The target was a DUF3263 domain-containing protein from Actinomycetota.

Target sequence: MELSKHDLAILELERSLWTEAGSKEAAIVSQLGLTVTRYYELLNVLIDRPDAERYDPMVVRRLRRIREQRRQSRQDILARASEELSQ

Starting antibody Fv, numbered sequentially along each chain: VH: QVQLLESGGKLVKPGGSLRLSCAASGFTFSDAYMIWIRQAPGKGLEWISYISNKGGIKIYADSLMGRFTISRDNAKNSLYLQMNSLRTEDTAVYYCARDPLFPDEEYPELADDHHWGQGTLVTVSS VL: DIVMTQSPLSLPVTPGEPASISCRSSQSLDGSDLGIYLEWYLQKPGQSPQLLIYLVSNRFSGVPDRFSGSGSGTDFTLKISRVEAEDAGVYYCMQGVSRRDTFGGGTKVEIK

The two are predicted to dock like this:
């Protein structure tokens, strides 16, 4: 399955370096016309696709690692909170 | 307001080359994805090429068979189409346009105007 | 590439009567959470095409509410509830779902 022009536009924005707070969110709106919420919903689905990984493996694998780190951090917080309540 | 002005269309012989320009104003050109569309006399519309805002993505209709190159100069607010190995079937009015990518149905006032230029005529004939 | 097939090719209409234009795609245009990137354009004689409908059913700014779009999957329709003389021209559907946009062949609406 070939990536759509919309898929490519999302990955292209992820290739940029976003160092200033709020600059990426402004670019999402001005360059793509997406809300920040819709952008990340689309990005989350997109980075699990094999054709996205084939297209840009470095960006996709980096984004998957960031998502897994966030998932792990939430699980650690919930586990710590559950342990505190049982004590 | 968005303004797009195509130029460079003229009569060319088959096998020749021609470069079209599109001057843009009224929006942040360096944020915008841009497209070329053509229309042969008395015929329908044909999308032919698309370029990302920074030029890193360039996509062409299969019908062009690698003969055309899209490019842009963001410092000059200009879009270009280099046409090589021209054929009589390339005779058309060529339009440039902005591609809004993701029009927002919940906030229609935020959707960019899908504005086309008035076109430039390319004639390929002996 | 996704082929867009319009019907009819020509549509003579009496002013005040409804009109309906069909657009069929060679594969489903469904599959995005953002909706279906299907647009309708009108090209009046001697003019550049102008956007009427985006995302299947949303009227572009300034487009009268007598224009409506509908459809899903492979089948899409533009309806004009009461045709006016200014509606004459060639109507095109276009898909922006794939990597390469494609237009339908056009429907010429003629006012009698």
């Amino acid at each position: 399955m070939e990536l759509s022009k919309h898929d490519l536009a999302i990955l292209e924005l992820e290739r940029s370096l976003w160092t200033e707070a709020g600059s990426k969110e402004a670019a999402i709106v001005s360059q793509l016309g997406l809300t920040v919420t819709r952008y990340y919903e689309l990005l989350n689905v997109l980075i699990d696709r094999p054709d996205a990984e084939r297209y840009d493996p470095m960006v996709v694998r980096r984004l998957r690692r960031i998502r897994e780190q966030r998932r792990q951090s939430r699980q650690d917080i919930l586990a710590r909170a559950s342990e505190e309540l049982s004590q | 307001q968005v303004q797009l002005l195509e130029s460079g269309g003229k009569l060319v012989k088959p096998g020749g080359s021609l470069r079209l320009s599109c001057a843009a104003s009224g929006f942040t050109f360096s944020d915008a994805y841009m497209i070329w569309i053509r229309q042969a006399p008395g015929k329908g519309l044909e999308w032919i090429s698309y370029i990302s805002n920074k030029g890193g993505i360039k996509i062409y209709a299969d019908s062009l068979m690698g003969r055309f190159t899209i490019s842009r100069d963001n410092a000059k607010n200009s879009l270009y189409l280099q046409m090589n190995s021209l054929r009589t079937e390339d005779t058309a009015v060529y339009y440039c346009a902005r591609d809004p990518l993701f029009p927002d149905e919940e906030y229609p006032e935020l959707a960019d105007d899908h504005h086309w230029g008035q076109g430039t005529l390319v004639t390929v004939s002996s | 590439d996704i082929v867009m097939t319009q019907s009819p090719l020509s549509l003579p209409v009496t002013p005040g009567e409804p009109a309906s234009i069909s657009c069929r795609s060679s594969q489903s245009l469904d599959g995005s959470d953002l909706g279906i990137y299907l647009e309708w354009y009108l090209q009046k004689p001697g003019q550049s095409p102008q956007l009427l409908i985006y995302l299947v059913s949303n009227r572009f700014s300034g487009v009268p509410d007598r224009f409506s779009g509908s459809g899903s999957g492979t089948d899409f329709t533009l309806k004009i509830s009461r045709v006016e003389a200014e509606d004459a021209g060639v109507y095109y559907c276009m898909q922006g779902v794939s990597r390469r946009d494609t237009f339908g062949g056009g429907t010429k609406v003629e006012i009698k």

All structures and effects on binding described here were computed by a prediction model, and none was measured in a laboratory.

## Candidate 1

With heavy-chain I57T+Y107H and light-chain D33P, predicted affinity rose. Heavy-chain T57 kept isoleucine's contact with target L8 and added a hydrogen bond to target E12, a carboxylate likely better suited to a polar neighbour. Heavy-chain S52 and the G56 backbone also bonded to E12, while H107 only grazed target T35. Light-chain P33 settled against target L42 and made a backbone hydrogen bond to target R38. All three changes were carried forward, their separate contributions unknown.

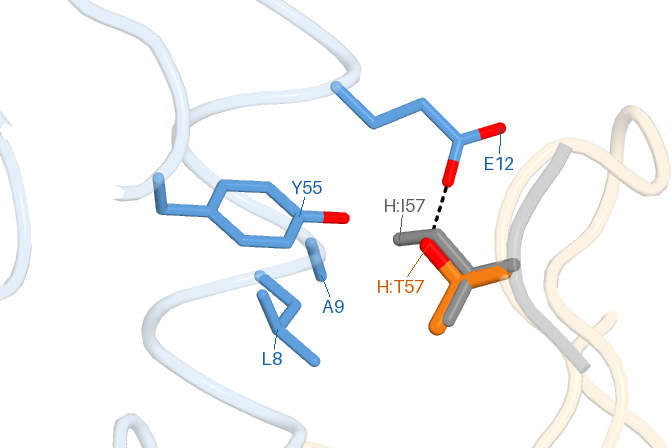
Heavy-chain I57T (old side chain gray, new orange) with target L8, A9, E12 and Y55 (blue). In every panel, a dashed line is a polar contact in that particular model; the text goes by what most predictions agree on, which may be fewer bonds.

## Candidate 2

Heavy-chain K54Y+G55R with light-chain Y37T lowered predicted affinity relative to the parent, the best design so far. Heavy-chain R55 gained hydrogen bonds to target S16 and Q31, and position 54 stayed peripheral. Losing the heavy-chain G56 bond to target E12 and the light-chain Y37 contact with target H6 may have outweighed these gains.

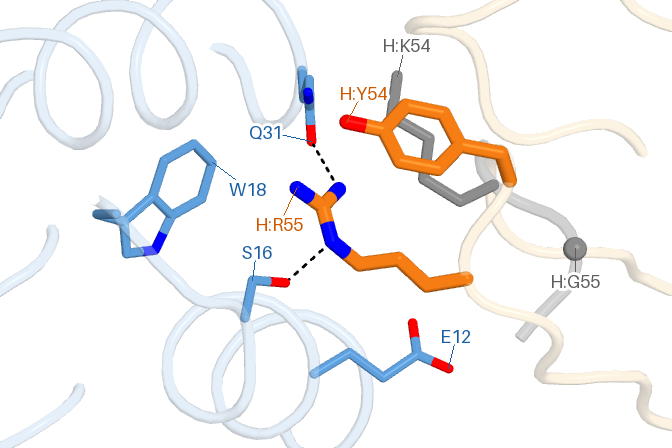
Heavy-chain K54Y+G55R with target E12, S16, W18 and Q31, the parent overlaid on the new pose.

## Candidate 3

Predicted affinity fell sharply with heavy-chain S52V+L110I and light-chain R100W. In the parent, these positions respectively hydrogen-bonded to target E12, touched G33 and paired with E2. Valine lacks the hydroxyl and tryptophan the charge, but no reliable complex emerged to show which mattered.

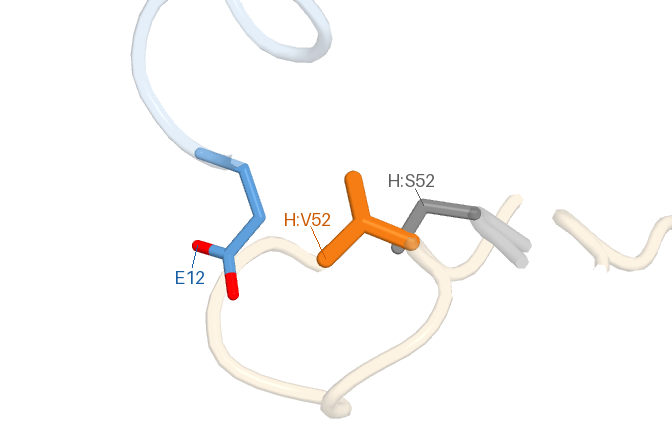
Heavy-chain S52V with target E12.

## Candidate 4

Heavy-chain L110D with light-chain Y37Q left predicted affinity about level. Aspartate gave up leucine's contact with target G33, suggesting that it was dispensable. Glutamine took tyrosine's place against target H6, joined by light-chain L34. The parent was retained.

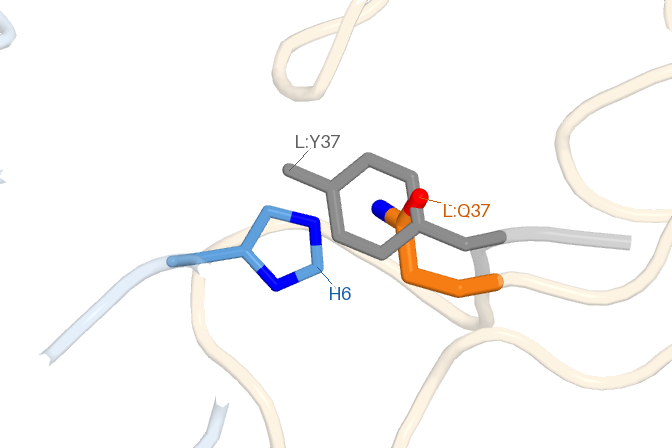
Light-chain Y37Q with target H6.

## Candidate 5

Heavy-chain F102H with light-chain R99K caused a large fall in predicted affinity. Phenylalanine had rested on a mostly hydrophobic patch of target H6, I10, L32 and L34, where the more polar histidine found no stable hold. Lysine preserved arginine's salt bridge to target E2 but lost its L8 contact and its hydrogen bond to the L3 backbone. Either change could have been responsible.

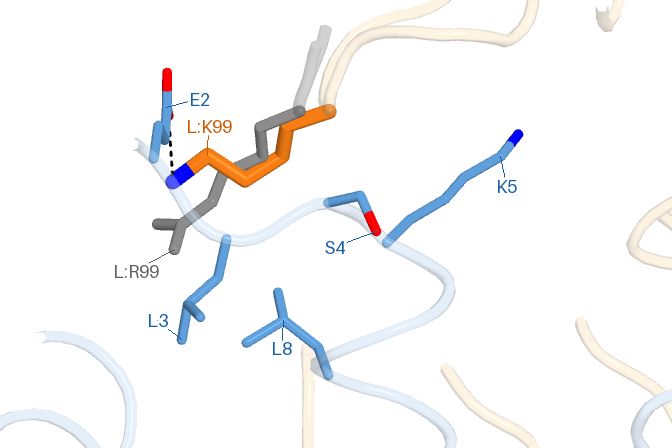
Light-chain R99K with target E2, L3, S4, K5 and L8.

## Candidate 6

After heavy-chain D31S and light-chain R99Y, predicted affinity fell steeply. The changes removed an aspartate hydrogen-bonded to target S30 and an arginine that held target E2 and L3. The antibody could not be placed with confidence, so the new contacts were unknown.

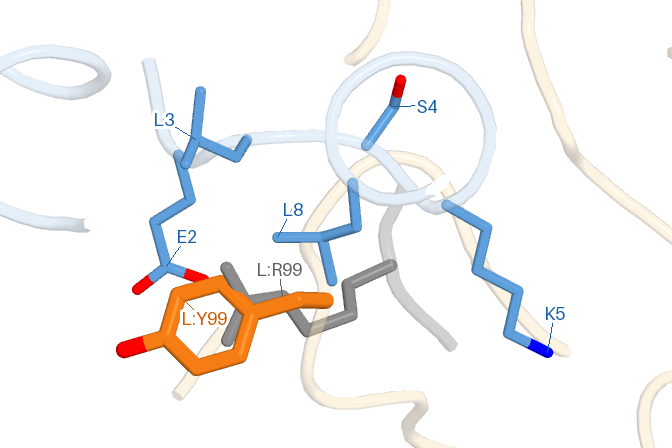
Light-chain R99Y with target E2, L3, S4, K5 and L8.

## Candidate 7

Predicted affinity fell with heavy-chain D31S+D99R and light-chain Y37R. Heavy-chain R99 put a positive charge beside target K5, probably turning a salt bridge into repulsion. Heavy-chain S31 also lost the hydrogen bond to target S30, whereas light-chain R37 stayed against target H6.

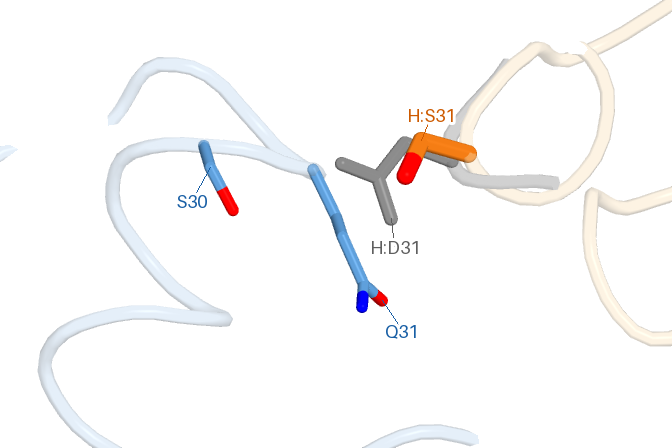
Heavy-chain D31S with target S30 and Q31.

## Candidate 8

Heavy-chain S52A with light-chain Y37A reduced predicted affinity greatly. The alanines removed, respectively, a hydrogen bond to target E12 and a ring lying against target H6. The salt bridge between light-chain R100 and target E2 also disappeared, leaving several possible causes.

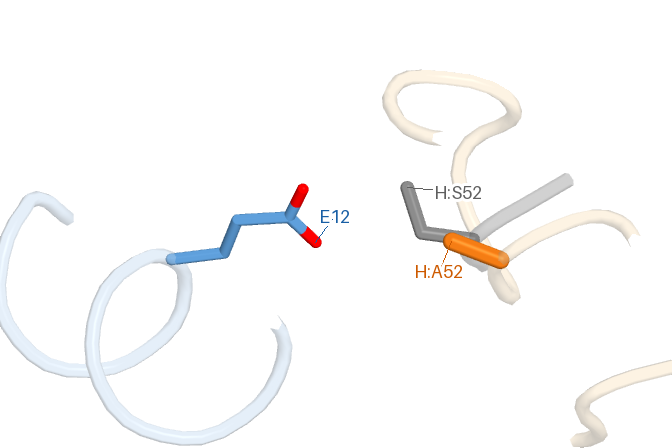
Heavy-chain S52A with target E12.

## Candidate 9

With heavy-chain Y50K+G56T, predicted affinity fell far below the parent's. Tyrosine had lain against target K5, and the glycine backbone had bonded to target E12. Lysine might repel K5 and threonine might strain the loop, but the modelled complex was too uncertain to confirm either.

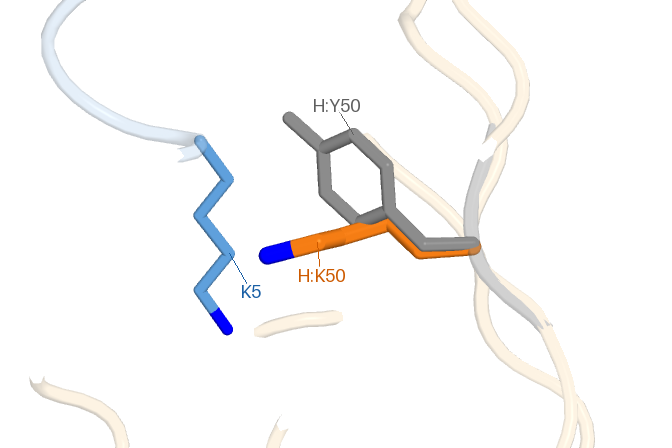
Heavy-chain Y50K with target K5, the candidate overlaid on the parent's pose.

## Candidate 10

Heavy-chain L110T with light-chain L34F+R99S brought predicted affinity down. Light-chain F34 preserved the contact with target L42, but heavy-chain T110 only brushed target G33. The short, neutral light-chain S99 lost arginine's bonds to target E2 and L3, and neighbouring R100 also released E2, plausibly loosening the hold on the target's N-terminus.

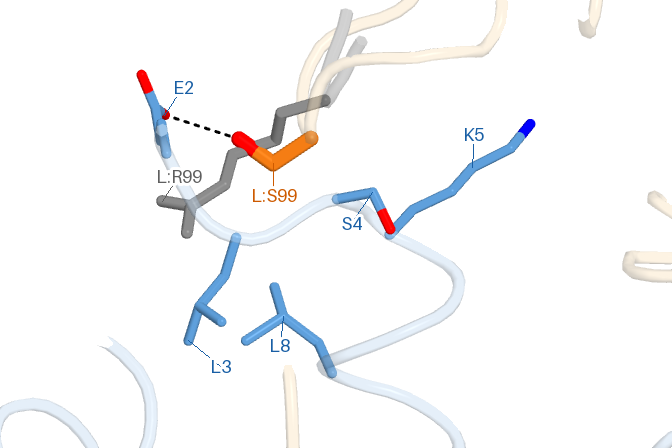
Light-chain R99S with target E2, L3, S4, K5 and L8.

## Candidate 11

Predicted affinity dropped sharply with heavy-chain D31Q+I59S. Glutamine still touched target Q31 but no longer bonded to S30, and serine lost isoleucine's contact with target K5. Heavy-chain S52 and G56 also lost their bonds to target E12, suggesting that the disturbance spread beyond the changed sites.

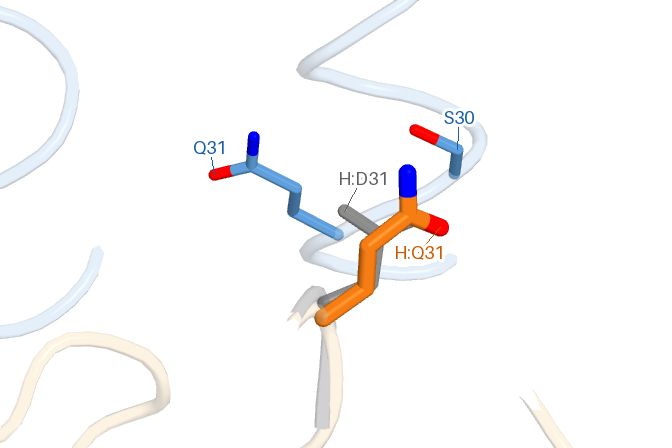
Heavy-chain D31Q with target S30 and Q31.

## Candidate 12

Heavy-chain G55P+F102V+L110V produced a large fall in predicted affinity. No dependable pose was obtained, so any explanation was tentative. Valine at 102 may have been too small to span target H6, I10, L32 and L34, and proline may have distorted the loop beside target E12.

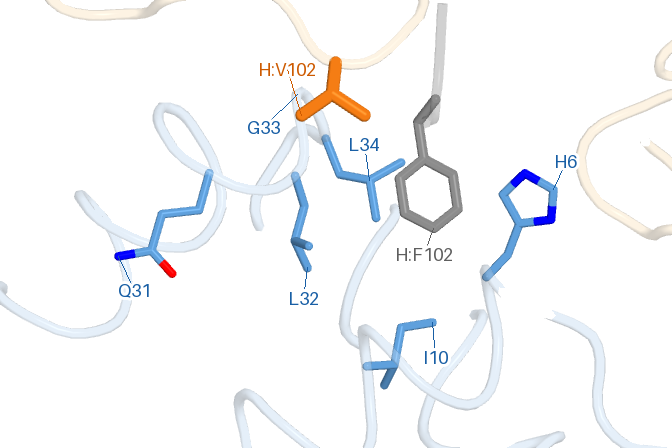
Heavy-chain F102V with target H6, I10 and Q31 to L34, the candidate overlaid on the parent's pose.

## Candidate 13

Predicted affinity rose with heavy-chain D99E+E105P. The longer glutamate kept aspartate's salt bridge to target K5, and position 105 made no lasting target contact before or after. The contacts therefore did not explain the rise, although proline may have stiffened CDR-H3. This candidate became the parent.

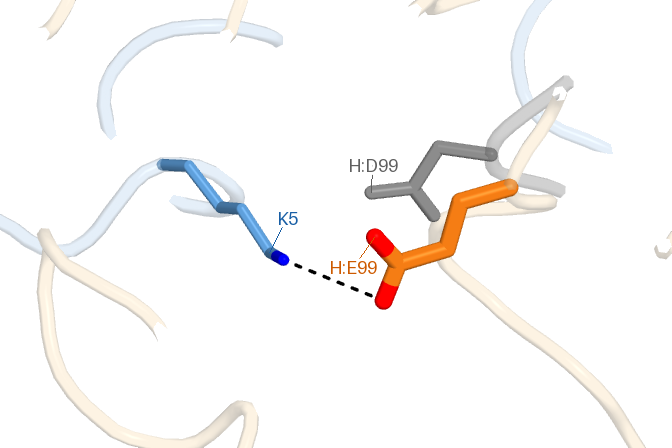
Heavy-chain D99E with target K5.

## Candidate 14

Heavy-chain F102H and light-chain R99K, repeated on the new parent, again lowered predicted affinity greatly. This time histidine touched target H6, L32 and L34 and bonded to the L32 backbone, but missed I10. Lysine again kept the salt bridge to target E2 without the L3 bond. Partial imitation of the original contacts was apparently insufficient.

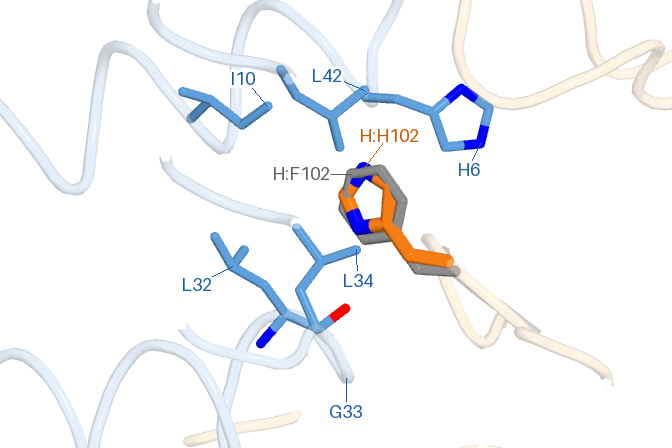
Heavy-chain F102H with target H6, I10, L32, G33, L34 and L42.

## Candidate 15

Heavy-chain Y50W with light-chain S98Y raised predicted affinity. Tryptophan remained against target K5, perhaps covering more of its aliphatic stem. Light-chain Y98 reached target M1, whereas serine had only skimmed target S4, and heavy-chain I59 gained contact with target L8. Both changes were carried forward.

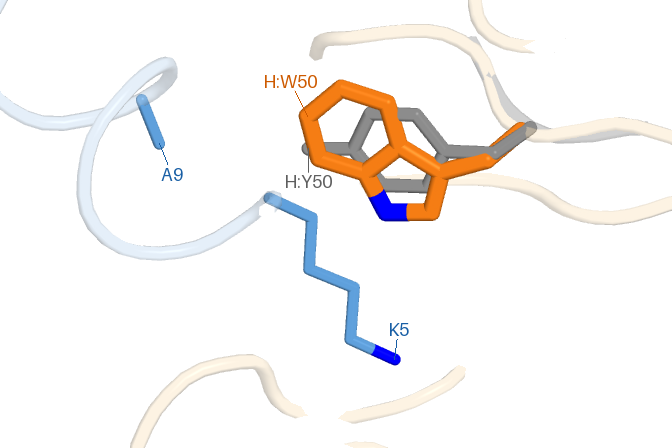
Heavy-chain Y50W with target K5 and A9.

## Candidate 16

With heavy-chain N53H+F102W, predicted affinity fell steeply. Histidine kept asparagine's hydrogen bond to target Q31, and tryptophan added target A9 to phenylalanine's contacts. Light-chain L34 lost touch with target R38, but the contacts did not account for so large a fall.

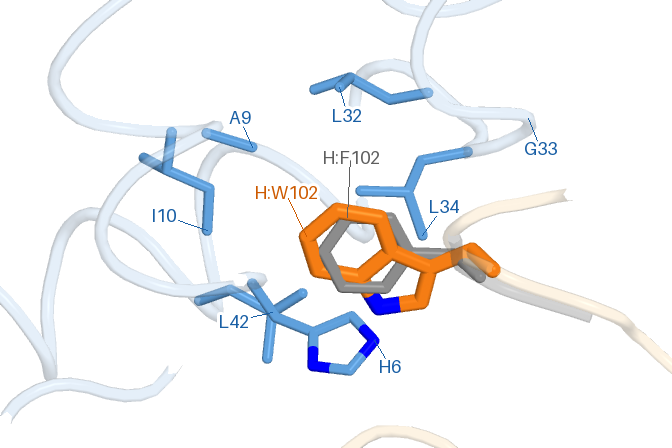
Heavy-chain F102W with target H6, A9, I10, L32, G33, L34 and L42.

## Candidate 17

Predicted affinity was essentially unchanged by light-chain Y37A+Y98F, and the parent was retained. Alanine lost contact with target H6 and phenylalanine with target M1, so neither contact appeared essential. This pointed to heavy-chain S52A as the likelier cause of the fall in candidate 8, although the parents differed.

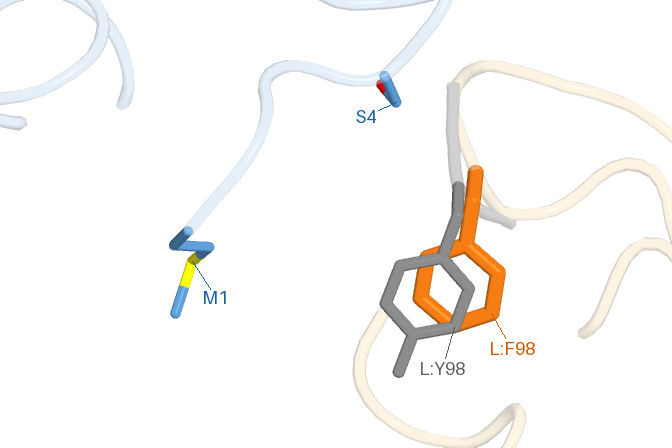
Light-chain Y98F with target M1 and S4.

## Final design

Candidate 15 was the best overall, with a confidently modelled interface and predicted affinity far above the start. It carried heavy-chain Y50W+I57T+D99E+E105P+Y107H and light-chain D33P+S98Y.

Final sequence: VH: QVQLLESGGKLVKPGGSLRLSCAASGFTFSDAYMIWIRQAPGKGLEWISWISNKGGTKIYADSLMGRFTISRDNAKNSLYLQMNSLRTEDTAVYYCAREPLFPDPEHPELADDHHWGQGTLVTVSS VL: DIVMTQSPLSLPVTPGEPASISCRSSQSLDGSPLGIYLEWYLQKPGQSPQLLIYLVSNRFSGVPDRFSGSGSGTDFTLKISRVEAEDAGVYYCMQGVYRRDTFGGGTKVEIK

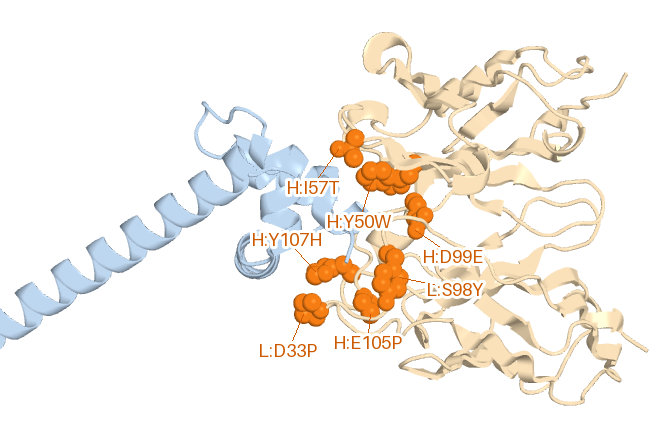
The final complex, with the target pale blue, the antibody pale orange and side chains differing from the start as orange spheres.

## What the predictions favored

Because changes always came in groups, preferences at single positions were inferred. The predictions favored phenylalanine at heavy-chain 102 against target H6, I10, L32 and L34, and arginine at light-chain 99 to engage both target E2 and the L3 backbone. Every candidate replacing either lost predicted affinity.

Target E12 was best served by small hydrogen-bonding residues: heavy-chain S52, G56 and T57. Target K5 suited hydrophobic cover from heavy-chain W50 and I59, with acids nearby at light-chain 101 and heavy-chain 99, although only the former kept its salt bridge in the final model. Heavy-chain D31 and N53 were best retained beside target S30 and Q31, whereas heavy-chain 110 and light-chain 37 tolerated some substitution.

The predictions argued against placing positive charge near target K5, removing the hydroxyl of heavy-chain S52, or making heavy-chain F102 smaller, larger or more polar.